The target is a bacterial protein containing a DUF1330 domain, and the binder was an antibody Fv. The binding site spans a target helix, the strands beside it and the neighboring loops.

Target sequence: MAVYLIADVKVTDDAWISDYATNVHDIVHNHGGKYLSRSGNITTIEGEELGTTLLALLEFPSAEAVQAFVNDPAYAKYRQARQAGSISRFHIIDDTDAAGTIPYLPKG

Starting antibody: VH: EVKLVESGGGLVKPGGSLKLSCAASGFTFNDVAQSWVRQTADKRLEWVASINADGSTLYSGSVKGRFTISRDIARNILYLQMSSLRSEDTAMYYCARDLPFFRFMRYWGQGTLVTVSA VL: DVVVTQTPLSLPVSLGDQASISCRSSQSLVDSLGINNLEWYLQKPGQSPKLLIYKASKLASGVPDRFSGSGSGTDFTLKISRVEAEDLGVYYCFQRGETTHTFGGGTKLEIK

This is the structural model for those sequences.
Amino acid sequence: MAVYLIADVKVTDDAWISDYATNVHDIVHNHGGKYLSRSGNITTIEGEELGTTLLALLEFPSAEAVQAFVNDPAYAKYRQARQAGSISRFHIIDDTDAAGTIPYLPKG
Amino acid sequence: EVKLVESGGGLVKPGGSLKLSCAASGFTFNDVAQSWVRQTADKRLEWVASINADGSTLYSGSVKGRFTISRDIARNILYLQMSSLRSEDTAMYYCARDLPFFRFMRYWGQGTLVTVSA
Amino acid sequence: DVVVTQTPLSLPVSLGDQASISCRSSQSLVDSLGINNLEWYLQKPGQSPKLLIYKASKLASGVPDRFSGSGSGTDFTLKISRVEAEDLGVYYCFQRGETTHTFGGGTKLEIK
Repeated sequence: MAVYLIADVKVTDDAWISDYATNVHDIVHNHGGKYLSRSGNITTIEGEELGTTLLALLEFPSAEAVQAFVNDPAYAKYRQARQAGSISRFHIIDDTDAAGTIPYLPKG
Repeated sequence: EVKLVESGGGLVKPGGSLKLSCAASGFTFNDVAQSWVRQTADKRLEWVASINADGSTLYSGSVKGRFTISRDIARNILYLQMSSLRSEDTAMYYCARDLPFFRFMRYWGQGTLVTVSA
Repeated sequence: DVVVTQTPLSLPVSLGDQASISCRSSQSLVDSLGINNLEWYLQKPGQSPKLLIYKASKLASGVPDRFSGSGSGTDFTLKISRVEAEDLGVYYCFQRGETTHTFGGGTKLEIK
């Protein structure tokens, strides 16, 4: 079972990015997480543009692991710097299929 | 605070050589592309050379074969070795550094003046 | 080699006017990911150039929203919706290619 964290970060001040880029991925790893992507290469194929700067896609073993990462004291200064220098939207979604028709996903 | 400082400019005769340096300080992430950009007296900007994070290099056609961009990663210094200098190489030389994860010149130095004159 | 051509070379304005600067490339600037690799820089007197816009239309952090970039392929535009005194200087477009990068010739924005 996996949980995906979708991080949508609209940068308003870029002074925090270097420290965040250098250090946060190790904290994610310590909670069993990994980055699947961390990119500003966003191409809109259909619909309105997201109006954001960076997207990150992360995989964690559970929602509890995401919460432990978010609340980790080692992350706090990086989280606060990011929040001060961006408009961020962090969401999690599980690995289920609501319709139950995809054979390799559990029904949810 | 992040800072880029160029040095090594000066007066040189045509055919001569100079080596420019750009010392970077305050940066916590250094695996980024870095560039030299020059500005002539008429205010035109000309990209001169870049070195990418992977160490690959790019040169403008006007300097290829005469100039070499290089870096000392450990000391956080960018270099431009200039040889076979011509009067049209007279310019203010800026170093620039990309923002992490992005490809744009976010940080610039103040420039160092190179004058090529008989 | 990719050539980028800016027009106009000089743009006299009154404060509060809208300003528009064009950049035309000799080749398409769209990369394999569908991204337009065009940037806009402003250089104020006595200063180094400063990034305004990247990827044709994305504002750099700290740039006022009266600046906008548009265009795709070979034709690009920088607009200032209401010119302020701090906007005066020389504007340059810049293309990033696989082998070379090129600045436009510059557009001087000045008070008429």

All structures and binding effects described here were computed, not measured. Residues are numbered sequentially along each chain, rather than by an antibody convention. Each variant was built from and compared with the best design so far, called the reference.

## Variant 1: Three aromatic residues

The first variant combined heavy-chain Phe29→Trp + Phe101→Lys with light-chain Tyr54→Gln. On the target, Phe29 had rested against Ser18, Phe101 against Ile17, Ala21 and Arg38, and Tyr54 had grazed Thr53. Predicted binding was weaker, with no reliable pose. A positive lysine probably suited neither the nonpolar patch nor the target's Arg38, though the mutations could not be separated.

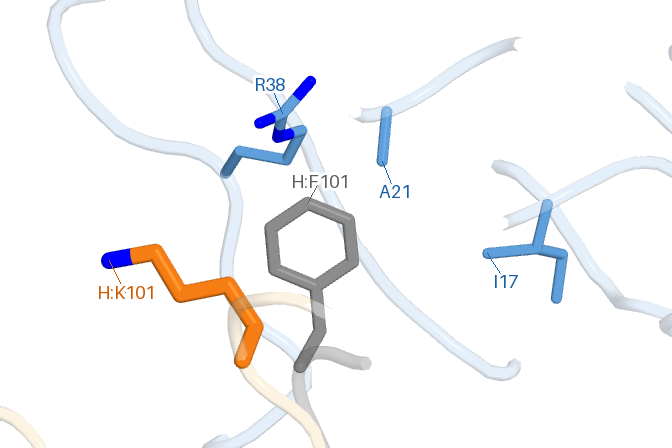
Heavy-chain Phe101→Lys beside target Ile17, Ala21 and Arg38, with the old side chain gray, the new one orange and target residues blue. Each close-up shows one of several predicted models, with close polar atoms joined by dashes; a bond that most other predictions lack is treated as absent in the text.

## Variant 2: Two CDR-H3 positions

In heavy-chain Pro100→Leu + Tyr107→Trp, the proline had lain against target Ile17 and Ser18, while the tyrosine had brushed Asp14. Predicted binding was essentially unchanged. Leu100 only skimmed target Ile17, Ser18 and Ala21, Trp107 made no lasting contact, and heavy-chain Phe29 left Ser18. The added bulk apparently bought no closer fit.

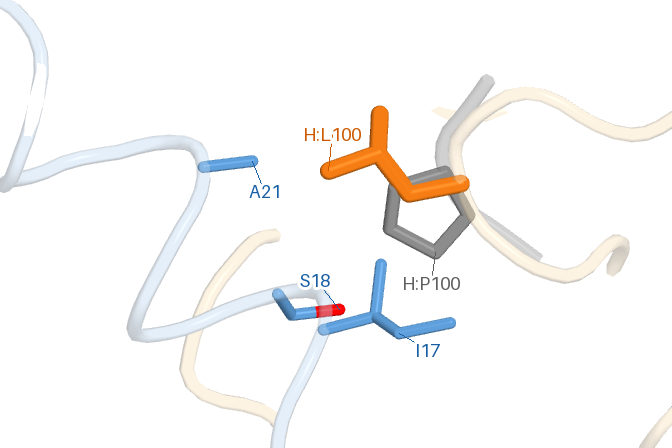
Heavy-chain Pro100→Leu near target Ile17, Ser18 and Ala21.

## Variant 3: Facing the helix

Heavy-chain Pro100→Met + Phe101→Leu replaced the residues covering target Ile17 and Ser18, and Ile17, Ala21 and Arg38, respectively. This variant was expected to be a much stronger binder and became the reference. Met100 lay against target Ser18 and Ala21, and Leu101 kept the phenylalanine's partners, although heavy-chain Phe29 lost Ser18. Flexible aliphatic side chains may have fitted the helix better than rings, but the credit belonged to the pair.

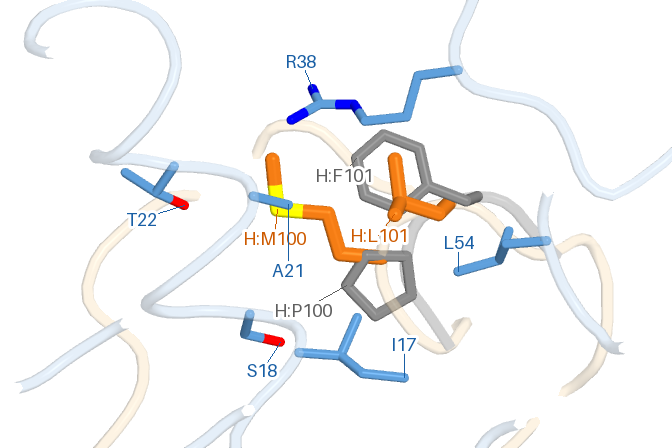
Heavy-chain Pro100→Met + Phe101→Leu with target Ile17, Ser18, Ala21, Thr22, Arg38 and Leu54.

## Variant 4: Facing the strand

Heavy-chain Phe102→Leu removed a ring that sat against target Thr53 and Leu54. Predicted binding held level, so the reference stayed. Leucine kept both contacts, and heavy-chain Thr28 gained one with target Asp19. This spot seemed to accept a nonpolar side chain with or without a ring.

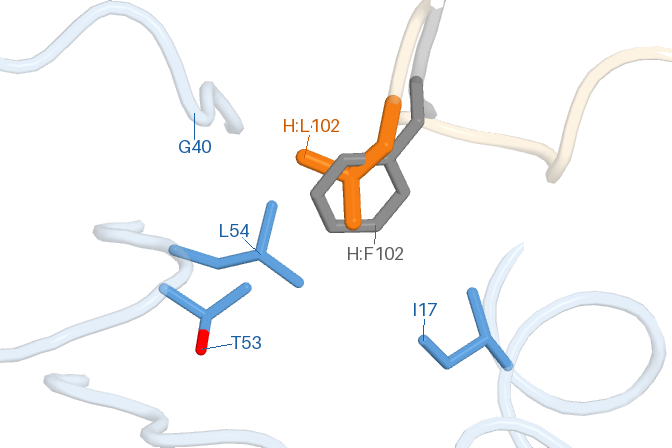
Heavy-chain Phe102→Leu near target Ile17, Gly40, Thr53 and Leu54.

## Variant 5: Branching and bulk

Heavy-chain Leu101→Ile + Phe102→Trp altered the contacts with target Ile17, Ala21 and Arg38, and with Thr53 and Leu54. Predicted binding was far weaker, and the antibody could not be placed reliably. Isoleucine branches closer to the backbone than leucine, and tryptophan is larger than phenylalanine, so either could have spoiled the fit.

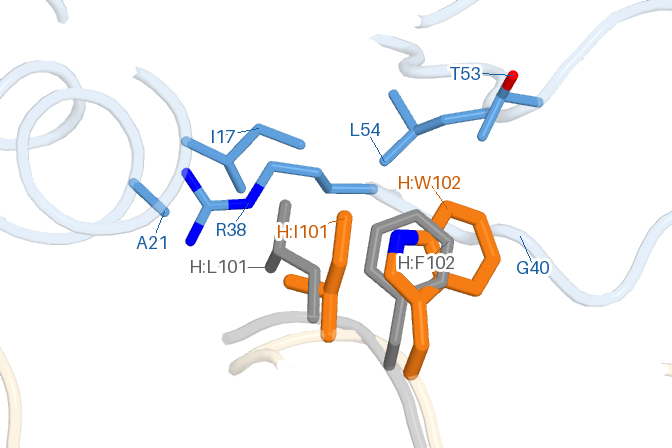
Heavy-chain Leu101→Ile + Phe102→Trp with target Ile17, Ala21, Arg38, Gly40, Thr53 and Leu54.

## Variant 6: A charge in CDR-L1

Light-chain Asp31→Asn neutralized a residue with no persistent target contact. Predicted binding was stronger, making this the new reference. Asn31 also stayed clear of the target, and light-chain Leu33 lost its packing against target Asn41, so contacts did not explain the gain. Reduced repulsion from an acidic target was one possibility.

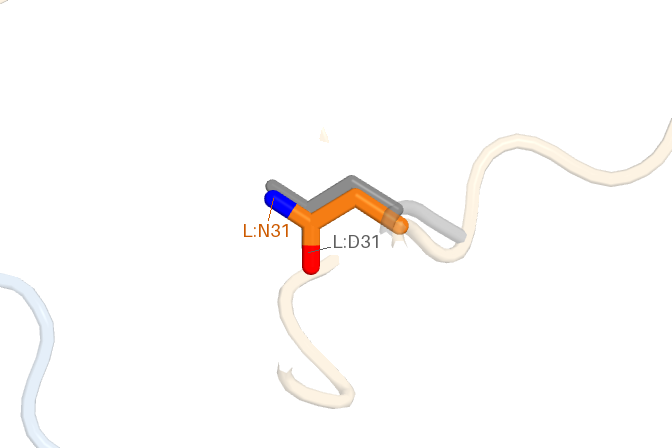
Light-chain Asp31→Asn, with no target residue close enough to draw.

## Variant 7: A charge in CDR-L2

Light-chain Lys58→Arg replaced a lysine that formed a salt bridge with target Glu49. The variant was expected to bind about as well and was not kept. Arginine instead hydrogen-bonded to the backbone of target Gly40 and Ile42, while heavy-chain Thr28 gained a hydrogen bond to Asp19. The exchanged polar contacts appeared roughly equivalent.

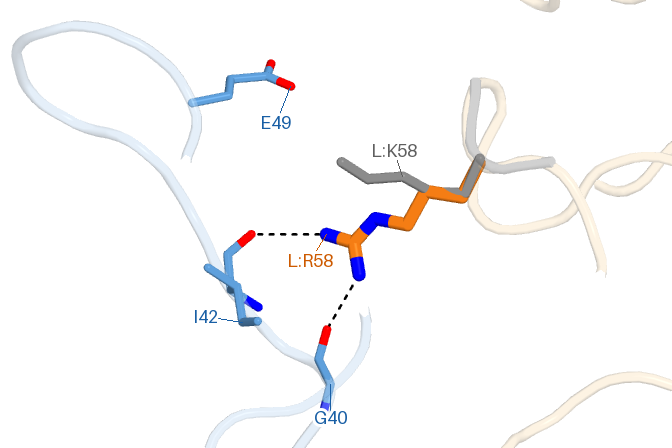
Light-chain Lys58→Arg near target Gly40, Ile42 and Glu49.

## Variant 8: Beta-branched side chains

Next came heavy-chain Thr28→Ile + Phe29→Val + Leu101→Ile. The first two residues had no stable target contact, whereas Leu101 met target Ile17, Ala21, Arg38 and Leu54. A much weaker binder was predicted, with an uncertain pose. Ile101 was a natural suspect, although the CDR-H1 mutations could have disturbed their own loop.

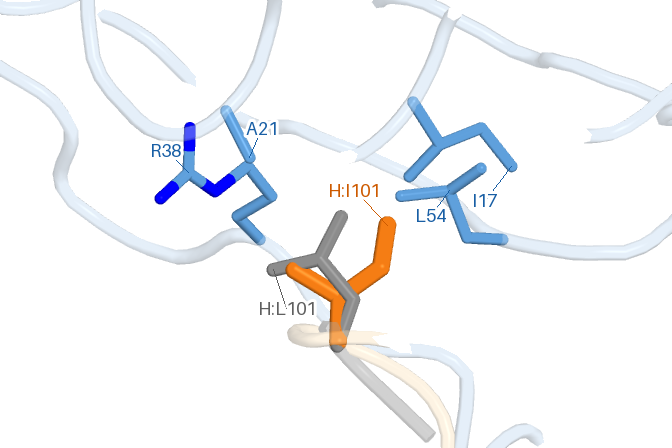
Heavy-chain Leu101→Ile beside target Ile17, Ala21, Arg38 and Leu54.

## Variant 9: Two leucines

In heavy-chain Leu99→Trp + Leu101→Ile, Leu99 had leaned on target Asp14, and Leu101 on Ile17, Ala21, Arg38 and Leu54. Predicted binding was far weaker, and no trustworthy pose emerged. Tryptophan may have crowded the interface. Ile101 had now appeared in three large losses, though never alone.

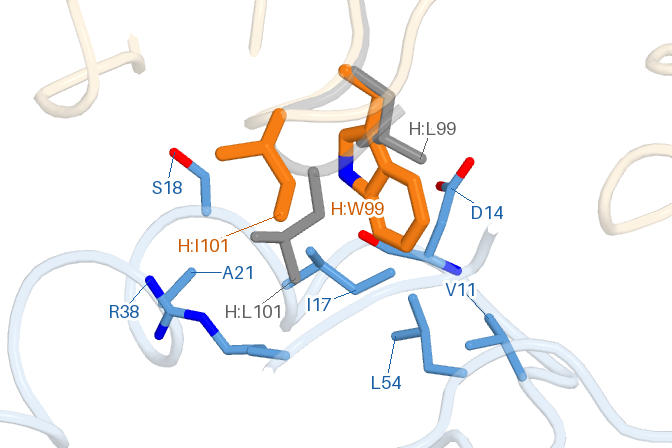
Heavy-chain Leu99→Trp + Leu101→Ile, laid onto the reference pose, with target Val11, Asp14, Ile17, Ser18, Ala21, Arg38 and Leu54.

## Variant 10: One mutation per chain

Heavy-chain Leu99→Tyr + light-chain Lys58→Gly changed the residues touching target Asp14 and Glu49, respectively. This design was expected to be a far weaker binder, and its placement was unresolved. Glycine could not form the salt bridge, and a ring at heavy-chain 99 may again have been too large.

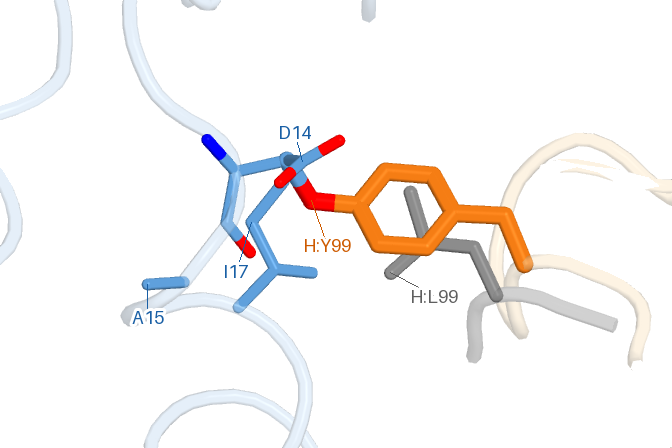
Heavy-chain Leu99→Tyr near target Asp14, Ala15 and Ile17.

## Variant 11: Methionine and two lysines

Heavy-chain Met100→Ile accompanied light-chain Lys55→Trp + Lys58→Tyr. Met100 had covered target Ser18 and Ala21, Lys55 had hydrogen-bonded to Asn41 and the Gly40 backbone, and Lys58 had paired with Glu49. Predicted binding became much weaker, leaving no dependable pose. The aromatics probably could not replace the lysines' polar contacts, and Ile100's share was unknown.

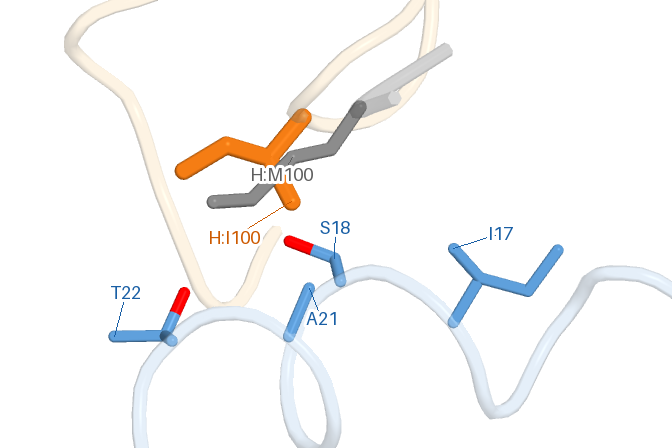
Heavy-chain Met100→Ile, laid onto the reference pose, with target Ile17, Ser18, Ala21 and Thr22.

## Variant 12: Light-chain loop contacts

The mutations were light-chain Leu33→Phe + Lys58→Arg + Ser61→Ala. Leu33 had made a backbone hydrogen bond to target Thr43, Lys58 a salt bridge to Glu49, and Ser61 a hydrogen bond to Asp14. Expected to be a stronger binder, this variant became the reference.

Phe33 kept the backbone bond and added packing against target Asn41 and Thr43. Arg58 bonded to the backbone of Gly40 and Ile42, and Ala61 nestled against Asp13 and Asp14. Since Arg58 alone had been neutral, the added packing at light-chain 33 or 61 was the likelier cause.

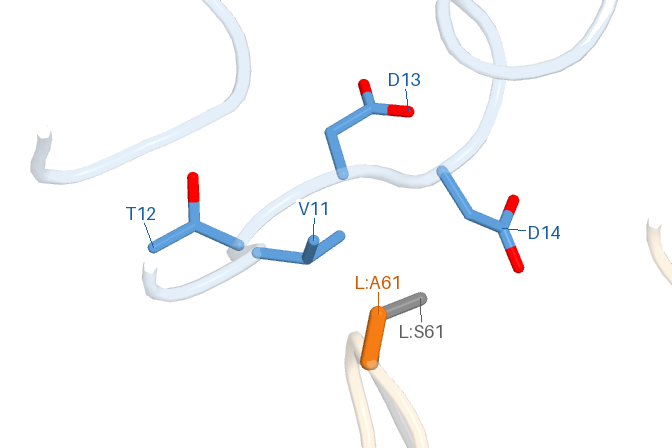
Light-chain Ser61→Ala beside target Val11, Thr12, Asp13 and Asp14.

## Variant 13: The base of CDR-H3

Heavy-chain Tyr107→Gly removed a side chain that only brushed target Asp14. Predicted binding was weaker. Glycine made no lasting contact, but so light a touch hardly explained the loss. A large residue here may have supported the loop, consistent with tryptophan's earlier tolerance.

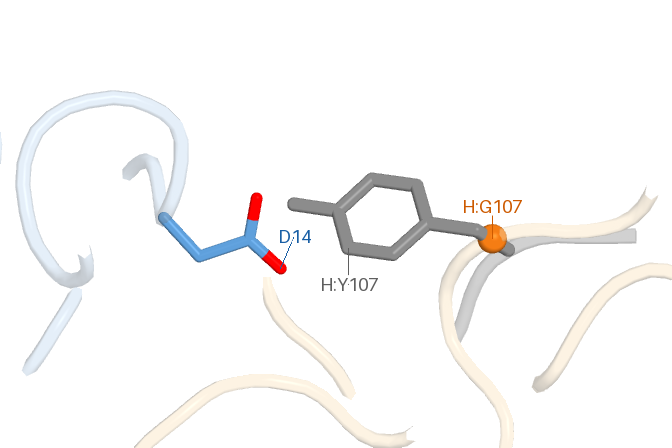
Heavy-chain Tyr107→Gly near target Asp14.

## Variant 14: Two phenylalanines

In heavy-chain Phe29→Ile + Phe102→Tyr, Phe29 had grazed target Thr22, and Phe102 had rested on Thr53 and Leu54. A far weaker binder was predicted. Ile29 lost touch with the target, and Tyr102 only skimmed Val11, Ile17, Thr53 and Leu54, although heavy-chain Leu101 gained contact with Leu54. The hydroxyl may have been unwelcome on this largely nonpolar patch, but Ile29 could also have contributed.

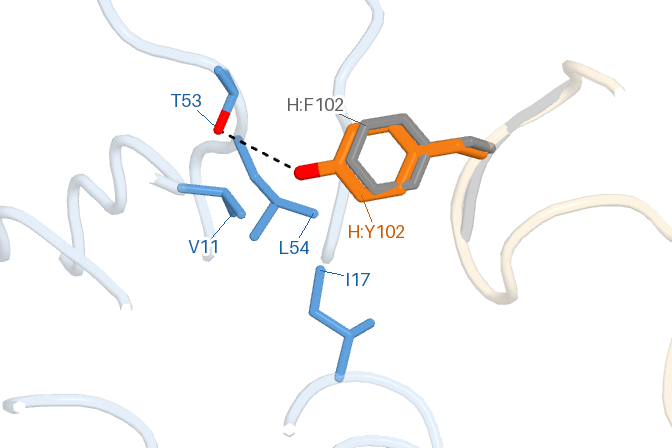
Heavy-chain Phe102→Tyr with target Val11, Ile17, Thr53 and Leu54.

## Variant 15: Size at light-chain 61

Light-chain Ala61→Val enlarged a residue lying against target Asp13 and Asp14. Predicted binding hardly moved, and alanine was retained. Valine met target Val11, Thr12 and Asp13, while heavy-chain Arg106 lost its packing against Asp14, so gains and losses may have canceled.

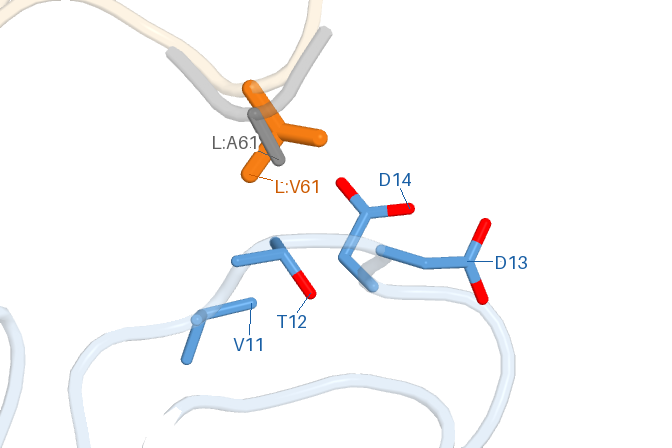
Light-chain Ala61→Val beside target Val11, Thr12, Asp13 and Asp14.

## Variant 16: Around target Asn41

Light-chain Ile35→Phe + Arg58→Ser replaced an isoleucine touching target Asn41 and an arginine bonded to the Gly40 and Ile42 backbone. Predicted binding was much weaker, with no credible pose. Serine was probably too short to keep those bonds, and phenylalanine may have crowded the loop.

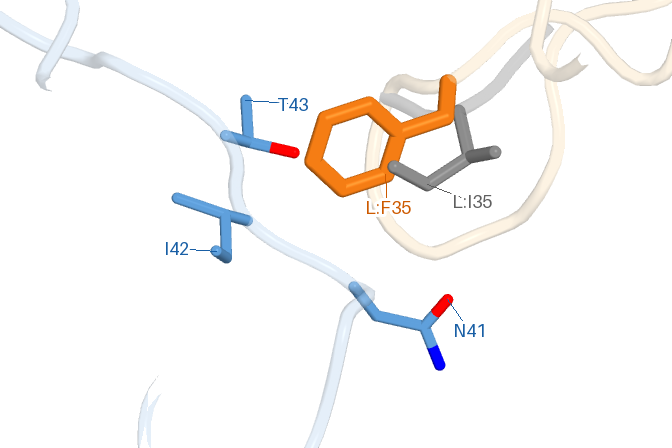
Light-chain Ile35→Phe, laid onto the reference pose, with target Asn41, Ile42 and Thr43.

## Variant 17: Glycine at heavy-chain 101

Heavy-chain Leu101→Gly removed the side chain contacting target Ile17, Ala21 and Arg38. The variant was expected to be a weaker binder. Glycine held none of these contacts, and heavy-chain Met100 and Phe102 lost target Ala21 and Leu54, respectively. Leucine thus seemed both to fill the patch and to steady its neighbors.

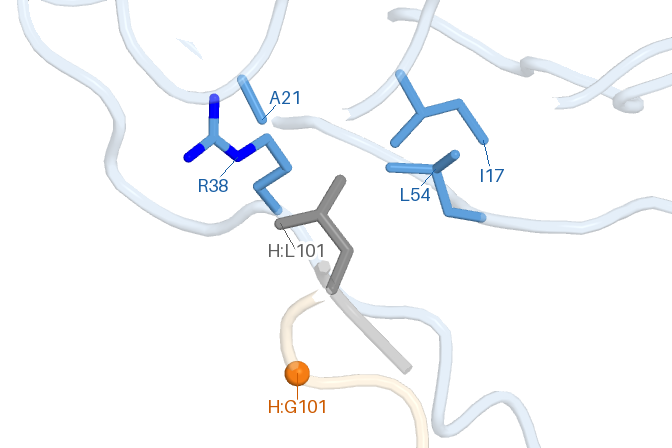
Heavy-chain Leu101→Gly with target Ile17, Ala21, Arg38 and Leu54.

## Variant 18: A charge in CDR-H2

Heavy-chain Ala53→Glu added a charge at a position with no regular target contact. Predicted binding stayed about the same, and the mutation was not kept. Glutamate also stayed away from the target, which probably explained the indifference.

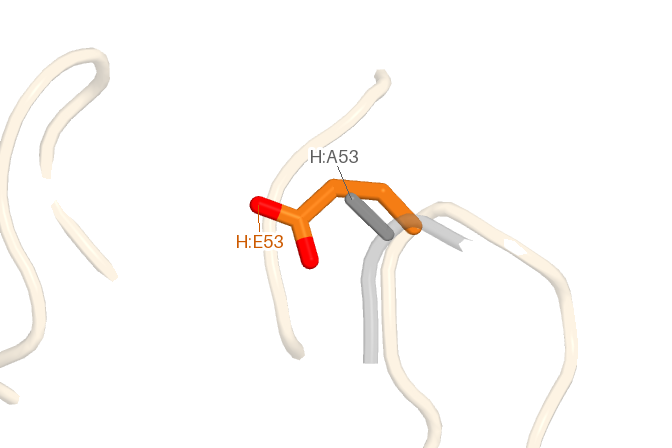
Heavy-chain Ala53→Glu, with no target residue near enough to show.

## The resulting design

The best design was variant 12, carrying heavy-chain Pro100→Met + Phe101→Leu and light-chain Asp31→Asn + Leu33→Phe + Lys58→Arg + Ser61→Ala. Its predicted binding was far stronger than the starting antibody's, and its interface was modeled with confidence.

Final antibody: VH: EVKLVESGGGLVKPGGSLKLSCAASGFTFNDVAQSWVRQTADKRLEWVASINADGSTLYSGSVKGRFTISRDIARNILYLQMSSLRSEDTAMYYCARDLMLFRFMRYWGQGTLVTVSA VL: DVVVTQTPLSLPVSLGDQASISCRSSQSLVNSFGINNLEWYLQKPGQSPKLLIYKASRLAAGVPDRFSGSGSGTDFTLKISRVEAEDLGVYYCFQRGETTHTFGGGTKLEIK

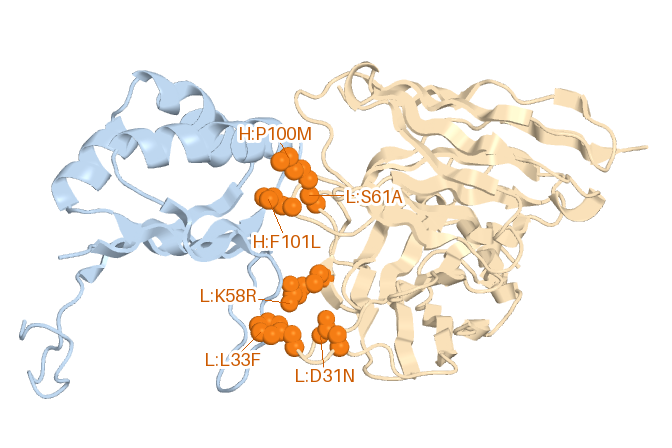
The final complex, with the target pale blue, the antibody pale orange and side chains that differ from the start as orange spheres.

## What this target wants

The predictions favored a nonpolar CDR-H3 against the target's helix and strands. Heavy-chain Met100 covered target Ser18 and Ala21, Leu101 met Ile17, Ala21 and Arg38, and phenylalanine or leucine at 102 covered Thr53 and Leu54. Heavy-chain Leu99 and Arg106 engaged target Asp14, the latter through a salt bridge.

In the light chain, they favored long, positive hydrogen-bond donors at 55 and 58, facing the target's Gly40 loop, with Phe33 and Ile35 packed alongside. A small nonpolar residue suited light-chain 61, and asparagine was preferred to aspartate at 31.

The clearest mutations to avoid were glycines at heavy-chain 101 and 107, each predicted to weaken binding alone. Evidence from combined mutations also argued against isoleucine or lysine at heavy-chain 101, tyrosine or tryptophan at heavy-chain 99 and 102, replacing heavy-chain Phe29, and removing the positive charges at light-chain 55 and 58.